# Designing a nanobody against an alphaproteobacterial DUF995 domain

The target is a DUF995 domain-containing protein from Alphaproteobacteria, and the binder is a nanobody.

Target sequence: MHLRLAAAALFLALPAFAQDLATGDTLKAAIADKTVQGSMIESGAYTEFYAADGTIKGDGYTGTWAVEGDQMCFDYGEGANCWSVRLEGDTVTWVKDGKDDGTGTLIPGNVNNY

Starting binder sequence: QVKLQESGGGLVQPGESLTLSCAVSVRTFSLYAMGWYRQAPGKQREMVASITILGSTDYLDSVKGRFTVSRDNTKNTVKLQMNSLKPEDTAIYYCNANGVGVSLARDYWGQGTQVTVSS

Every structure and every outcome described here is a model's prediction, not a laboratory measurement. Residues are numbered sequentially along each chain as shown, not by an antibody numbering scheme.

## 1. G101L

Gly101 sits in the binder's CDR3 loop, close to the target's Met40, Tyr46, Glu48, Tyr61 and Tyr76 but with only light contact. Could a leucine here fill more of that space?

The change is predicted to be strongly damaging, and the starting design remains the incumbent. With Leu101 the model no longer settles on a believable placement for the binder, so there are no new contacts to read. The likely problem is size: glycine has no side chain, and leucine brings a bulky one into a spot already lined by large target residues.

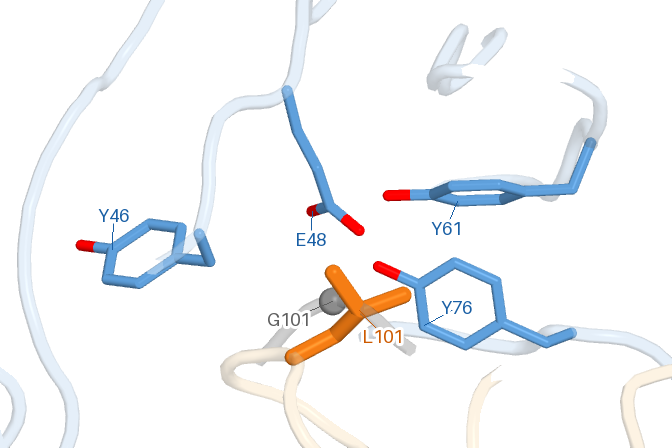
G101L, with the old side chain in gray, the new one in orange and the target's Tyr46, Glu48, Tyr61 and Tyr76 in blue. Here and below, any dashes link polar atoms that lie close in one sampled model; the discussion ignores those that don't recur across predictions.

## 2. Y32I/V100Y

This round changes two loops at once. Tyr32 in CDR1 hydrogen-bonds to the target's Glu78, while Val100 in CDR3 lies against the target's Tyr61. What happens if the first becomes isoleucine and the second becomes tyrosine?

The modelled interface deteriorates severely, and neither change is kept. The binder has no reliable predicted position afterwards. Isoleucine cannot replace the hydrogen bond from tyrosine's hydroxyl, which may contribute, but the pair was tried together and the damage cannot be assigned to either member.

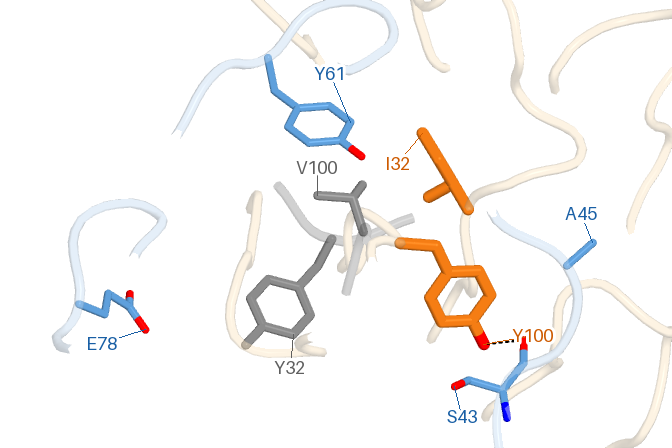
Y32I/V100Y, shown with the target's Ser43, Ala45, Tyr61 and Glu78.

## 3. V26T

Val26, in CDR1, only grazes the target's Glu78. Is a threonine, similar in size but able to hydrogen-bond, a better neighbor for that acid?

It is predicted to be tolerated, with essentially no change, so the incumbent stays. Thr26 does form a hydrogen bond to Glu78. Elsewhere, the backbone of Val102 loses its hydrogen bond to the target's Tyr76. The loss may offset the gain, which would fit a neutral result.

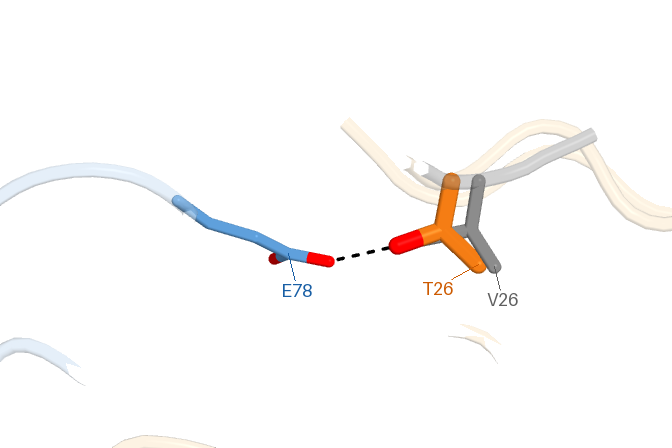
V26T, beside the target's Glu78.

## 4. N98K/L104S

Both changes fall in CDR3. Asn98 has slight contact with the target's Ser43, and Leu104 rests on Tyr76. Can a longer, positively charged lysine and a small, polar serine serve the loop better?

Together they are predicted to be advantageous, and the design carrying Lys98 and Ser104 becomes the incumbent. Lys98 now lies against Ser43, and its side chain hydrogen-bonds to the backbone of Glu42. Ser104 gives up the contact with Tyr76, but its backbone hydrogen-bonds to Ser43. Nearby, Val100 gains contact with Tyr76, while Ser103 loses its contact with Trp83 and gains a backbone hydrogen bond to Asn81. Lysine's reach and charge suit the neighborhood of an acidic residue, though this round cannot say how much each change contributes.

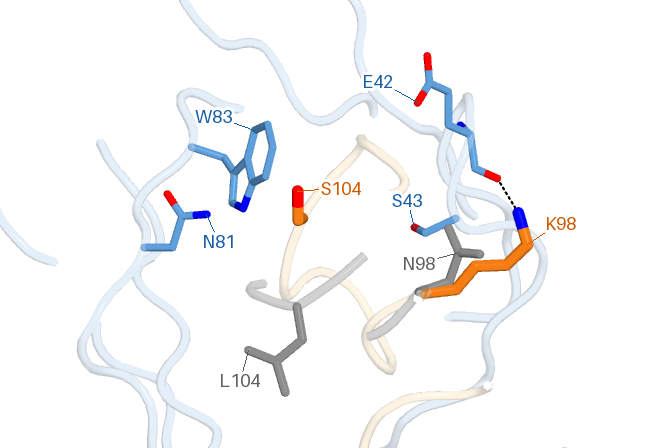
N98K/L104S, with the old binder laid onto the new pose, near the target's Glu42, Ser43, Asn81 and Trp83.

## 5. G99Y

Gly99 is another CDR3 glycine, lightly touching the target's Ser43. Would a large aromatic side chain find a partner here?

The modelled interface deteriorates, so Gly99 is retained. Tyr99 reaches toward Tyr76 and Glu78 as well as Ser43, but makes only glancing contact with each. Meanwhile, Lys98 loses its hydrogen bond to the backbone of Glu42, and Ser103 moves off Tyr76. A plausible reading is that the bulky ring displaces its neighbors without securing a firm contact of its own.

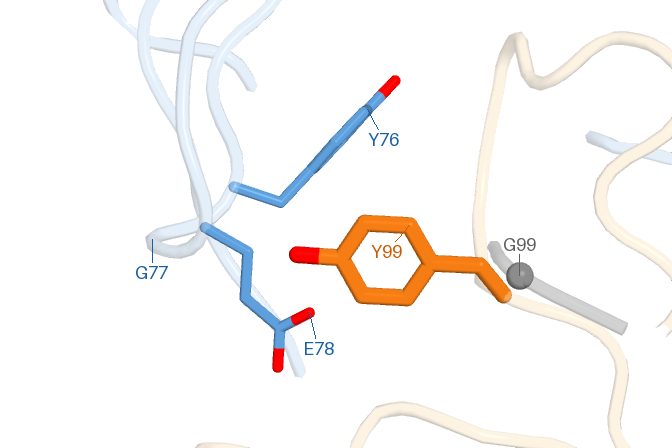
G99Y, near the target's Tyr76, Gly77 and Glu78.

## 6. V102Y

Val102 is the most deeply engaged residue in CDR3. Its side chain sits among the target's Met40, Tyr46, Phe74, Trp83 and Trp94, and its backbone hydrogen-bonds to Tyr76. Can this greasy, aromatic surrounding accept a tyrosine?

The prediction is heavily damaging, and the valine stays. The modelled complex loses its defined arrangement, leaving no replacement contacts to examine. Tyrosine is both larger and more polar than valine, so the simplest inference is that it does not fit a site already filled by a compact hydrophobic group.

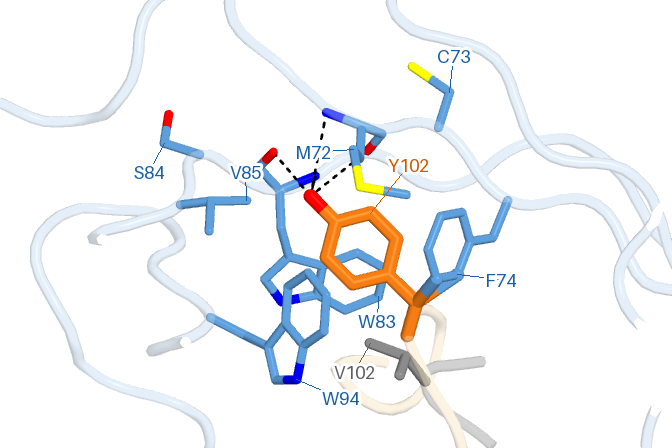
V102Y, among the target's Met72, Cys73, Phe74, Trp83, Ser84, Val85 and Trp94.

## 7. D107P

Asp107, at the end of CDR3, has mixed relations with the target. Its backbone hydrogen-bonds to Glu42 and its side chain hydrogen-bonds to the backbone of Ser43, yet its negative charge lies close to the negative charge of Glu42. Is it worth giving up those hydrogen bonds to be rid of the charge?

The modelled interface improves, and Pro107 joins the incumbent. Proline keeps contact with Glu42 but makes neither hydrogen bond. Gly101 gains a backbone hydrogen bond to Tyr61, and Ala105 now touches Met40 and Trp83. There are costs too: Thr28 keeps only its backbone hydrogen bond to Glu78, and Lys98 loses its bond to the backbone of Glu42. Relief from the repulsion between two acids is a reasonable explanation for the net gain.

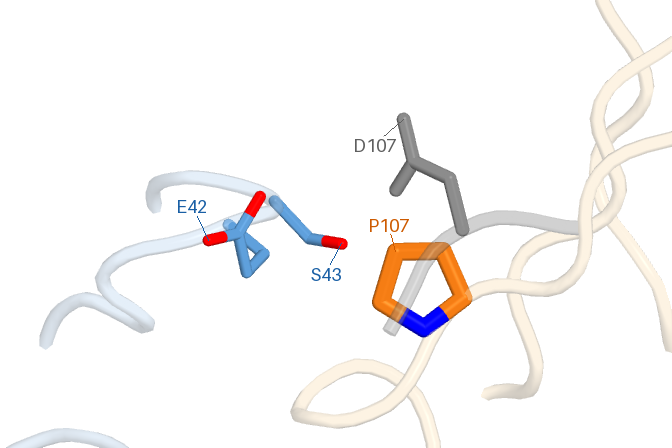
D107P, next to the target's Glu42 and Ser43.

## 8. L54S

Leu54, in CDR2, brushes the target's Asp59. Does exchanging this hydrophobic residue for a small polar one matter?

Hardly at all: the change is predicted to be tolerated, and the incumbent is unchanged. Ser54 has no lasting contact with the target. Since the leucine was making little contact in the first place, there was probably little to lose.

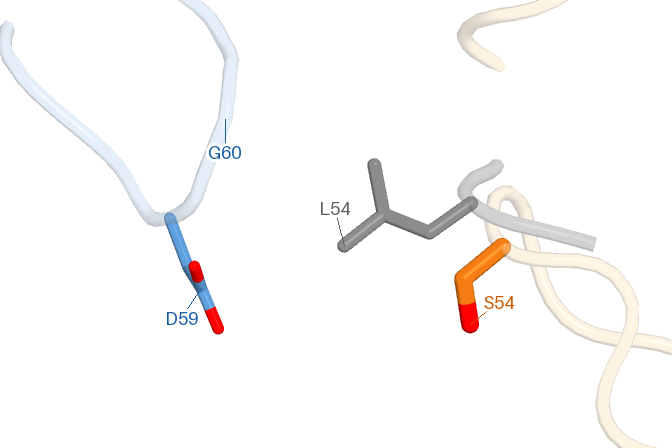
L54S, near the target's Asp59 and Gly60.

## 9. R27A

Arg27, in CDR1, lies against the target's Glu78 and hydrogen-bonds to it through its backbone. An arginine beside a glutamate looks valuable. Is its side chain needed?

Apparently not in this context. The predicted outcome is level with the incumbent, which keeps its arginine. Ala27 preserves both the backbone hydrogen bond and the contact with Glu78, while Thr28 recovers its side-chain contacts with Gly77 and Glu78. The backbone bond survives the loss of the charged side chain, which may be why the change is neutral.

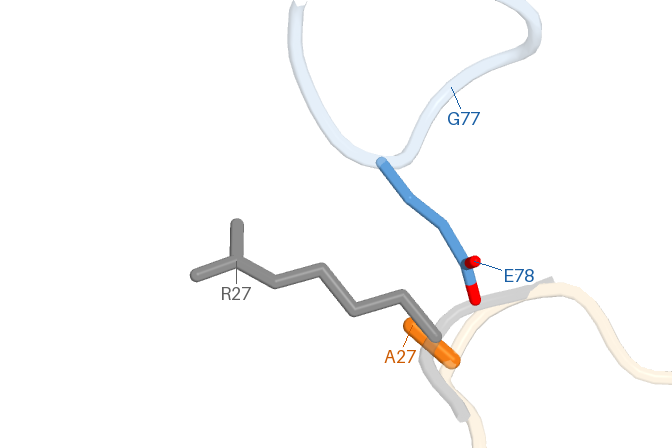
R27A, beside the target's Gly77 and Glu78.

## 10. S104N

Ser104 hydrogen-bonds to the target's Ser43 through its backbone. Asparagine is also polar but larger. Could it keep that bond and add something?

It does both, yet the modelled interface deteriorates and Ser104 remains. Asn104 keeps the backbone bond and rests on Met40 and Ser43. Thr28 and Val102 also pick up contacts, and the only listed loss is the backbone hydrogen bond from Gly101 to Tyr61. The contacts do not really explain the decline; the extra bulk may strain the loop, but that is only an inference.

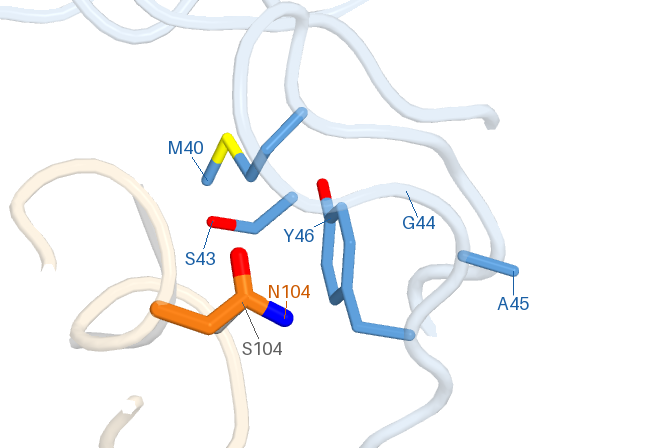
S104N, near the target's Met40, Ser43, Gly44, Ala45 and Tyr46.

## 11. V100N

Val100 now lies against two target tyrosines, Tyr61 and Tyr76. Would asparagine, similar in size but polar, do the same job?

The prediction is worse, and valine is kept. Asn100 touches the same two tyrosines, so the difference is not in its own list of partners. Around it, the backbones of Thr28, Gly101 and Val102 lose hydrogen bonds to Glu78, Tyr61 and Tyr76 respectively. A polar amide is probably a poorer match than valine for the faces of aromatic rings.

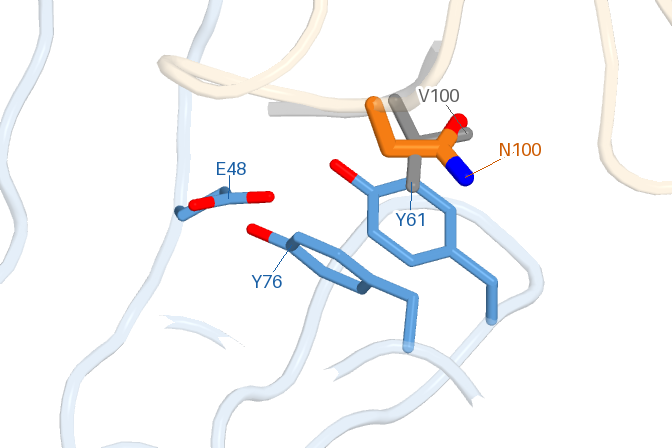
V100N, near the target's Glu48, Tyr61 and Tyr76.

## 12. Y32R

In the incumbent, Tyr32 rests against the target's Glu78. Since that residue is acidic, would a positively charged arginine be a better partner?

The change is predicted to be severely damaging, and Tyr32 stays. No trustworthy binding arrangement emerges, so the hoped-for charge pairing cannot even be inspected. The result suggests that opposite charge alone does not make up for losing the tyrosine's aromatic ring.

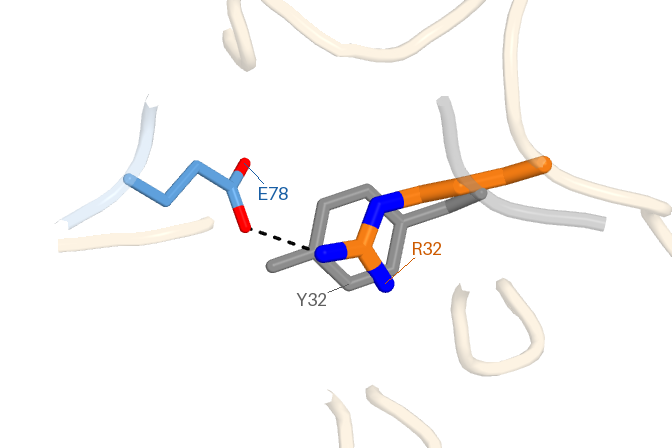
Y32R, facing the target's Glu78.

## 13. T28K/Y32K

Here two lysines enter CDR1 together. Thr28 hydrogen-bonds to Glu78 through its backbone, and Tyr32 lies against the same glutamate. Can two positive charges hold it more firmly?

The modelled interface is much worse, and both changes are dropped. Lys28 loses the backbone bond and only skims Gly77, while Lys32 ends up lightly touching Ser43 and Ala45 instead of Glu78. Arg27 also loses its contacts with the glutamate, although the binder's Val2 and Phe29 move against it. Neither lysine forms the expected charge pairing, but the result does not reveal which substitution does more harm.

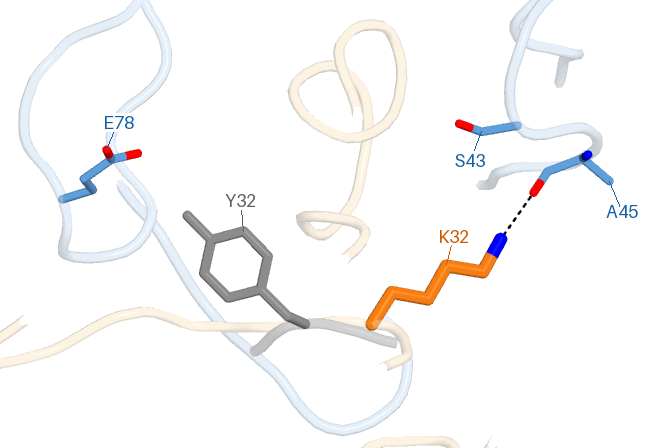
Y32K from the T28K/Y32K pair, with the target's Ser43, Ala45 and Glu78.

## 14. V100W/S104W

Two tryptophans are now tried in CDR3, one replacing the valine against Tyr61 and Tyr76, the other replacing the serine whose backbone bonds to Ser43. Does the loop have room for so much aromatic surface?

The prediction is a large loss, and the incumbent stands. The binder cannot be placed with any assurance, so neither tryptophan has contacts to discuss. Excess bulk is the natural suspect, though the two positions cannot be separated here.

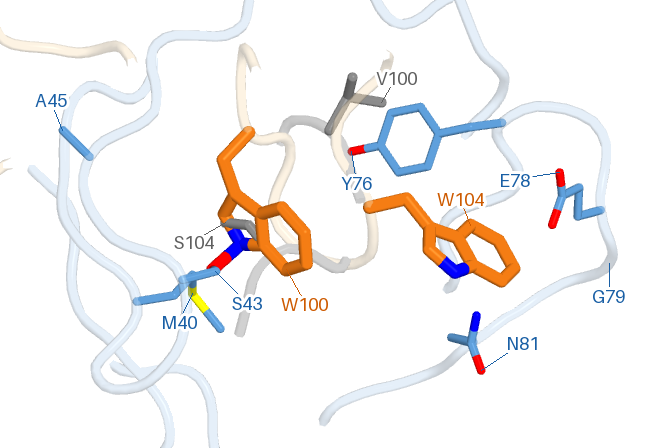
V100W/S104W, near the target's Met40, Ser43, Ala45, Tyr76, Glu78, Gly79 and Asn81.

## 15. S104I

What if Ser104 alone becomes isoleucine, a branched hydrophobic residue?

This is predicted to be highly damaging, and the serine is retained. Ile104 loses the backbone hydrogen bond to Ser43 and makes only faint contact with Trp83. The effects spread: Arg27 and Tyr32 come away from Glu78, and Gly101 loses its backbone bond to Tyr61. Isoleucine is bulkier than serine and cannot hydrogen-bond through its side chain, so it probably suits this position poorly on both counts.

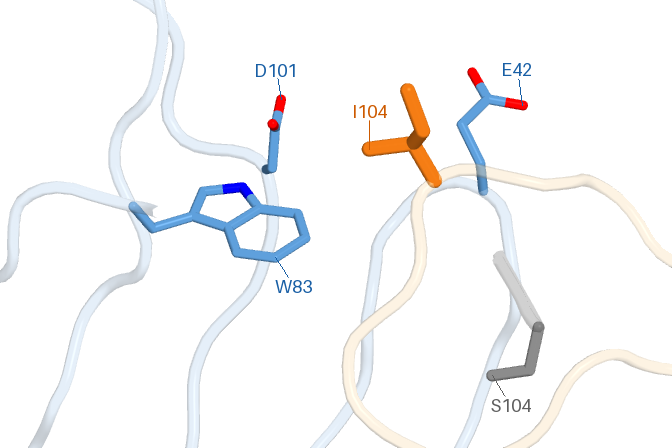
S104I, with the old binder laid onto the new pose, near the target's Glu42, Trp83 and Asp101.

## 16. I53F/V100L

Ile53 in CDR2 and Val100 in CDR3 both lie against the target's Tyr61. Can larger hydrophobic residues at both places strengthen that contact?

They are predicted to do great harm together, and neither is adopted. Phe53 leaves Tyr61 and barely meets Asp59. Leu100 still rests on Tyr61 and Tyr76, but Lys98 loses Ser43, and the backbone bonds from Gly101 to Tyr61 and from Val102 to Tyr76 disappear. The added size may push the loops out of register, with the blame shared or unequal in a way this pair cannot show.

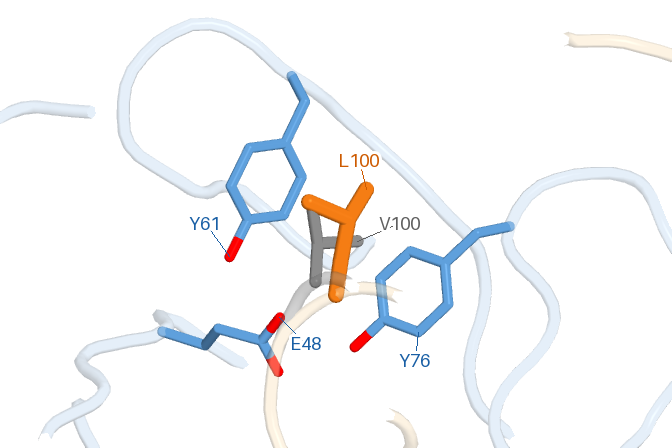
V100L from the I53F/V100L pair, near the target's Glu48, Tyr61 and Tyr76.

## 17. R106Q

Arg106, late in CDR3, looks like an anchor. It forms salt bridges with the target's Asp97 and Asp101, and its side chain hydrogen-bonds to the backbone of Lys96. How much depends on it?

Surprisingly little: the change is predicted to be tolerated, and the incumbent keeps its arginine. Gln106 has no stable contact with the target, and the backbone bonds from Gly101 and Val102 are also lost. The contacts alone would suggest a decline. One possible reason for its absence is that salt bridges at an exposed surface often contribute little, since water competes for the charges.

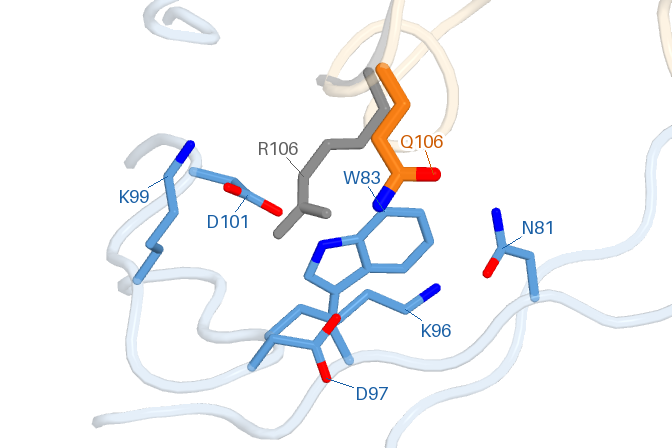
R106Q, near the target's Asn81, Trp83, Lys96, Asp97, Lys99 and Asp101.

## 18. T28I

Thr28 currently meets the target only through its backbone hydrogen bond to Glu78. Would a larger, purely hydrophobic side chain add anything?

The modelled interface improves, and Ile28 is carried forward. The backbone bond to Glu78 remains, and the residue now also lies against Gly77 and Glu78. Isoleucine offers more nonpolar surface than threonine, a likely source of the benefit.

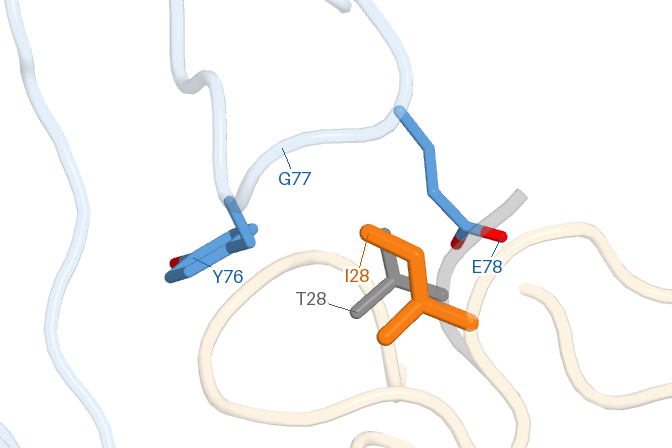
T28I, beside the target's Tyr76, Gly77 and Glu78.

## The best design

The best design combines T28I, N98K, L104S and D107P, and is predicted to be far better than the starting binder.

Final binder sequence: QVKLQESGGGLVQPGESLTLSCAVSVRIFSLYAMGWYRQAPGKQREMVASITILGSTDYLDSVKGRFTVSRDNTKNTVKLQMNSLKPEDTAIYYCNAKGVGVSSARPYWGQGTQVTVSS

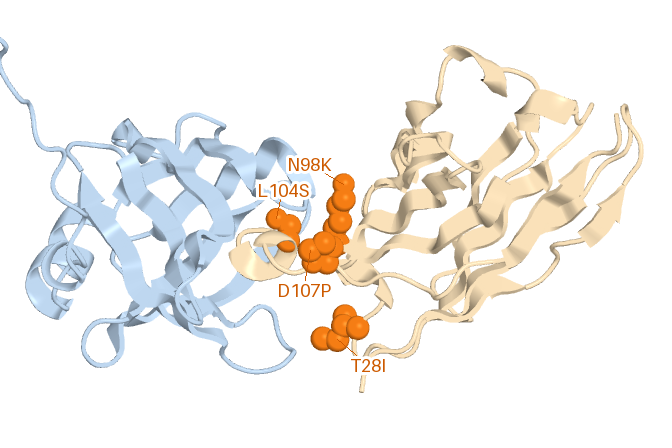
The whole final complex, with the target in pale blue, the binder in pale orange and the side chains that differ from the start as orange spheres.

## What this target wants from a binder

The predictions favor a compact CDR3 that fits among the target's aromatic residues. Val102 is its center, held by Met40, Phe74, Trp83 and Trp94; keep it small and hydrophobic, since tyrosine fails there. Val100 belongs against Tyr61 and Tyr76. Asparagine is worse on its own, and larger residues fail in combinations that leave their individual effects uncertain. Glycine is favored over the bulky residues tried at 99 and 101.

Position 104 favors a small serine with its backbone bonded to Ser43: asparagine is worse and isoleucine much worse. Serine's own benefit over the original leucine is unproven, because it arrived with Lys98. That lysine suits the area around Glu42 and Ser43, with the same caveat. At 107, avoid an acid facing Glu42; proline is the better choice.

In CDR1, the predictions favor isoleucine at 28 and tyrosine at 32, both meeting the Gly77–Glu78 stretch. Glu78 invites positive charge, yet arginine at 32 fails, as does a pair of lysines at 28 and 32. Ile53 is best left against Tyr61, although its replacement was tested only alongside another change.

Positions 26, 27, 54 and 106 tolerate the single substitutions tried, which makes them reasonable places to adjust other properties. Those tests preceded Ile28, however, so they merit repeating in the final design. Position 106 also carries a broader lesson: a striking set of modelled contacts does not guarantee a large predicted contribution.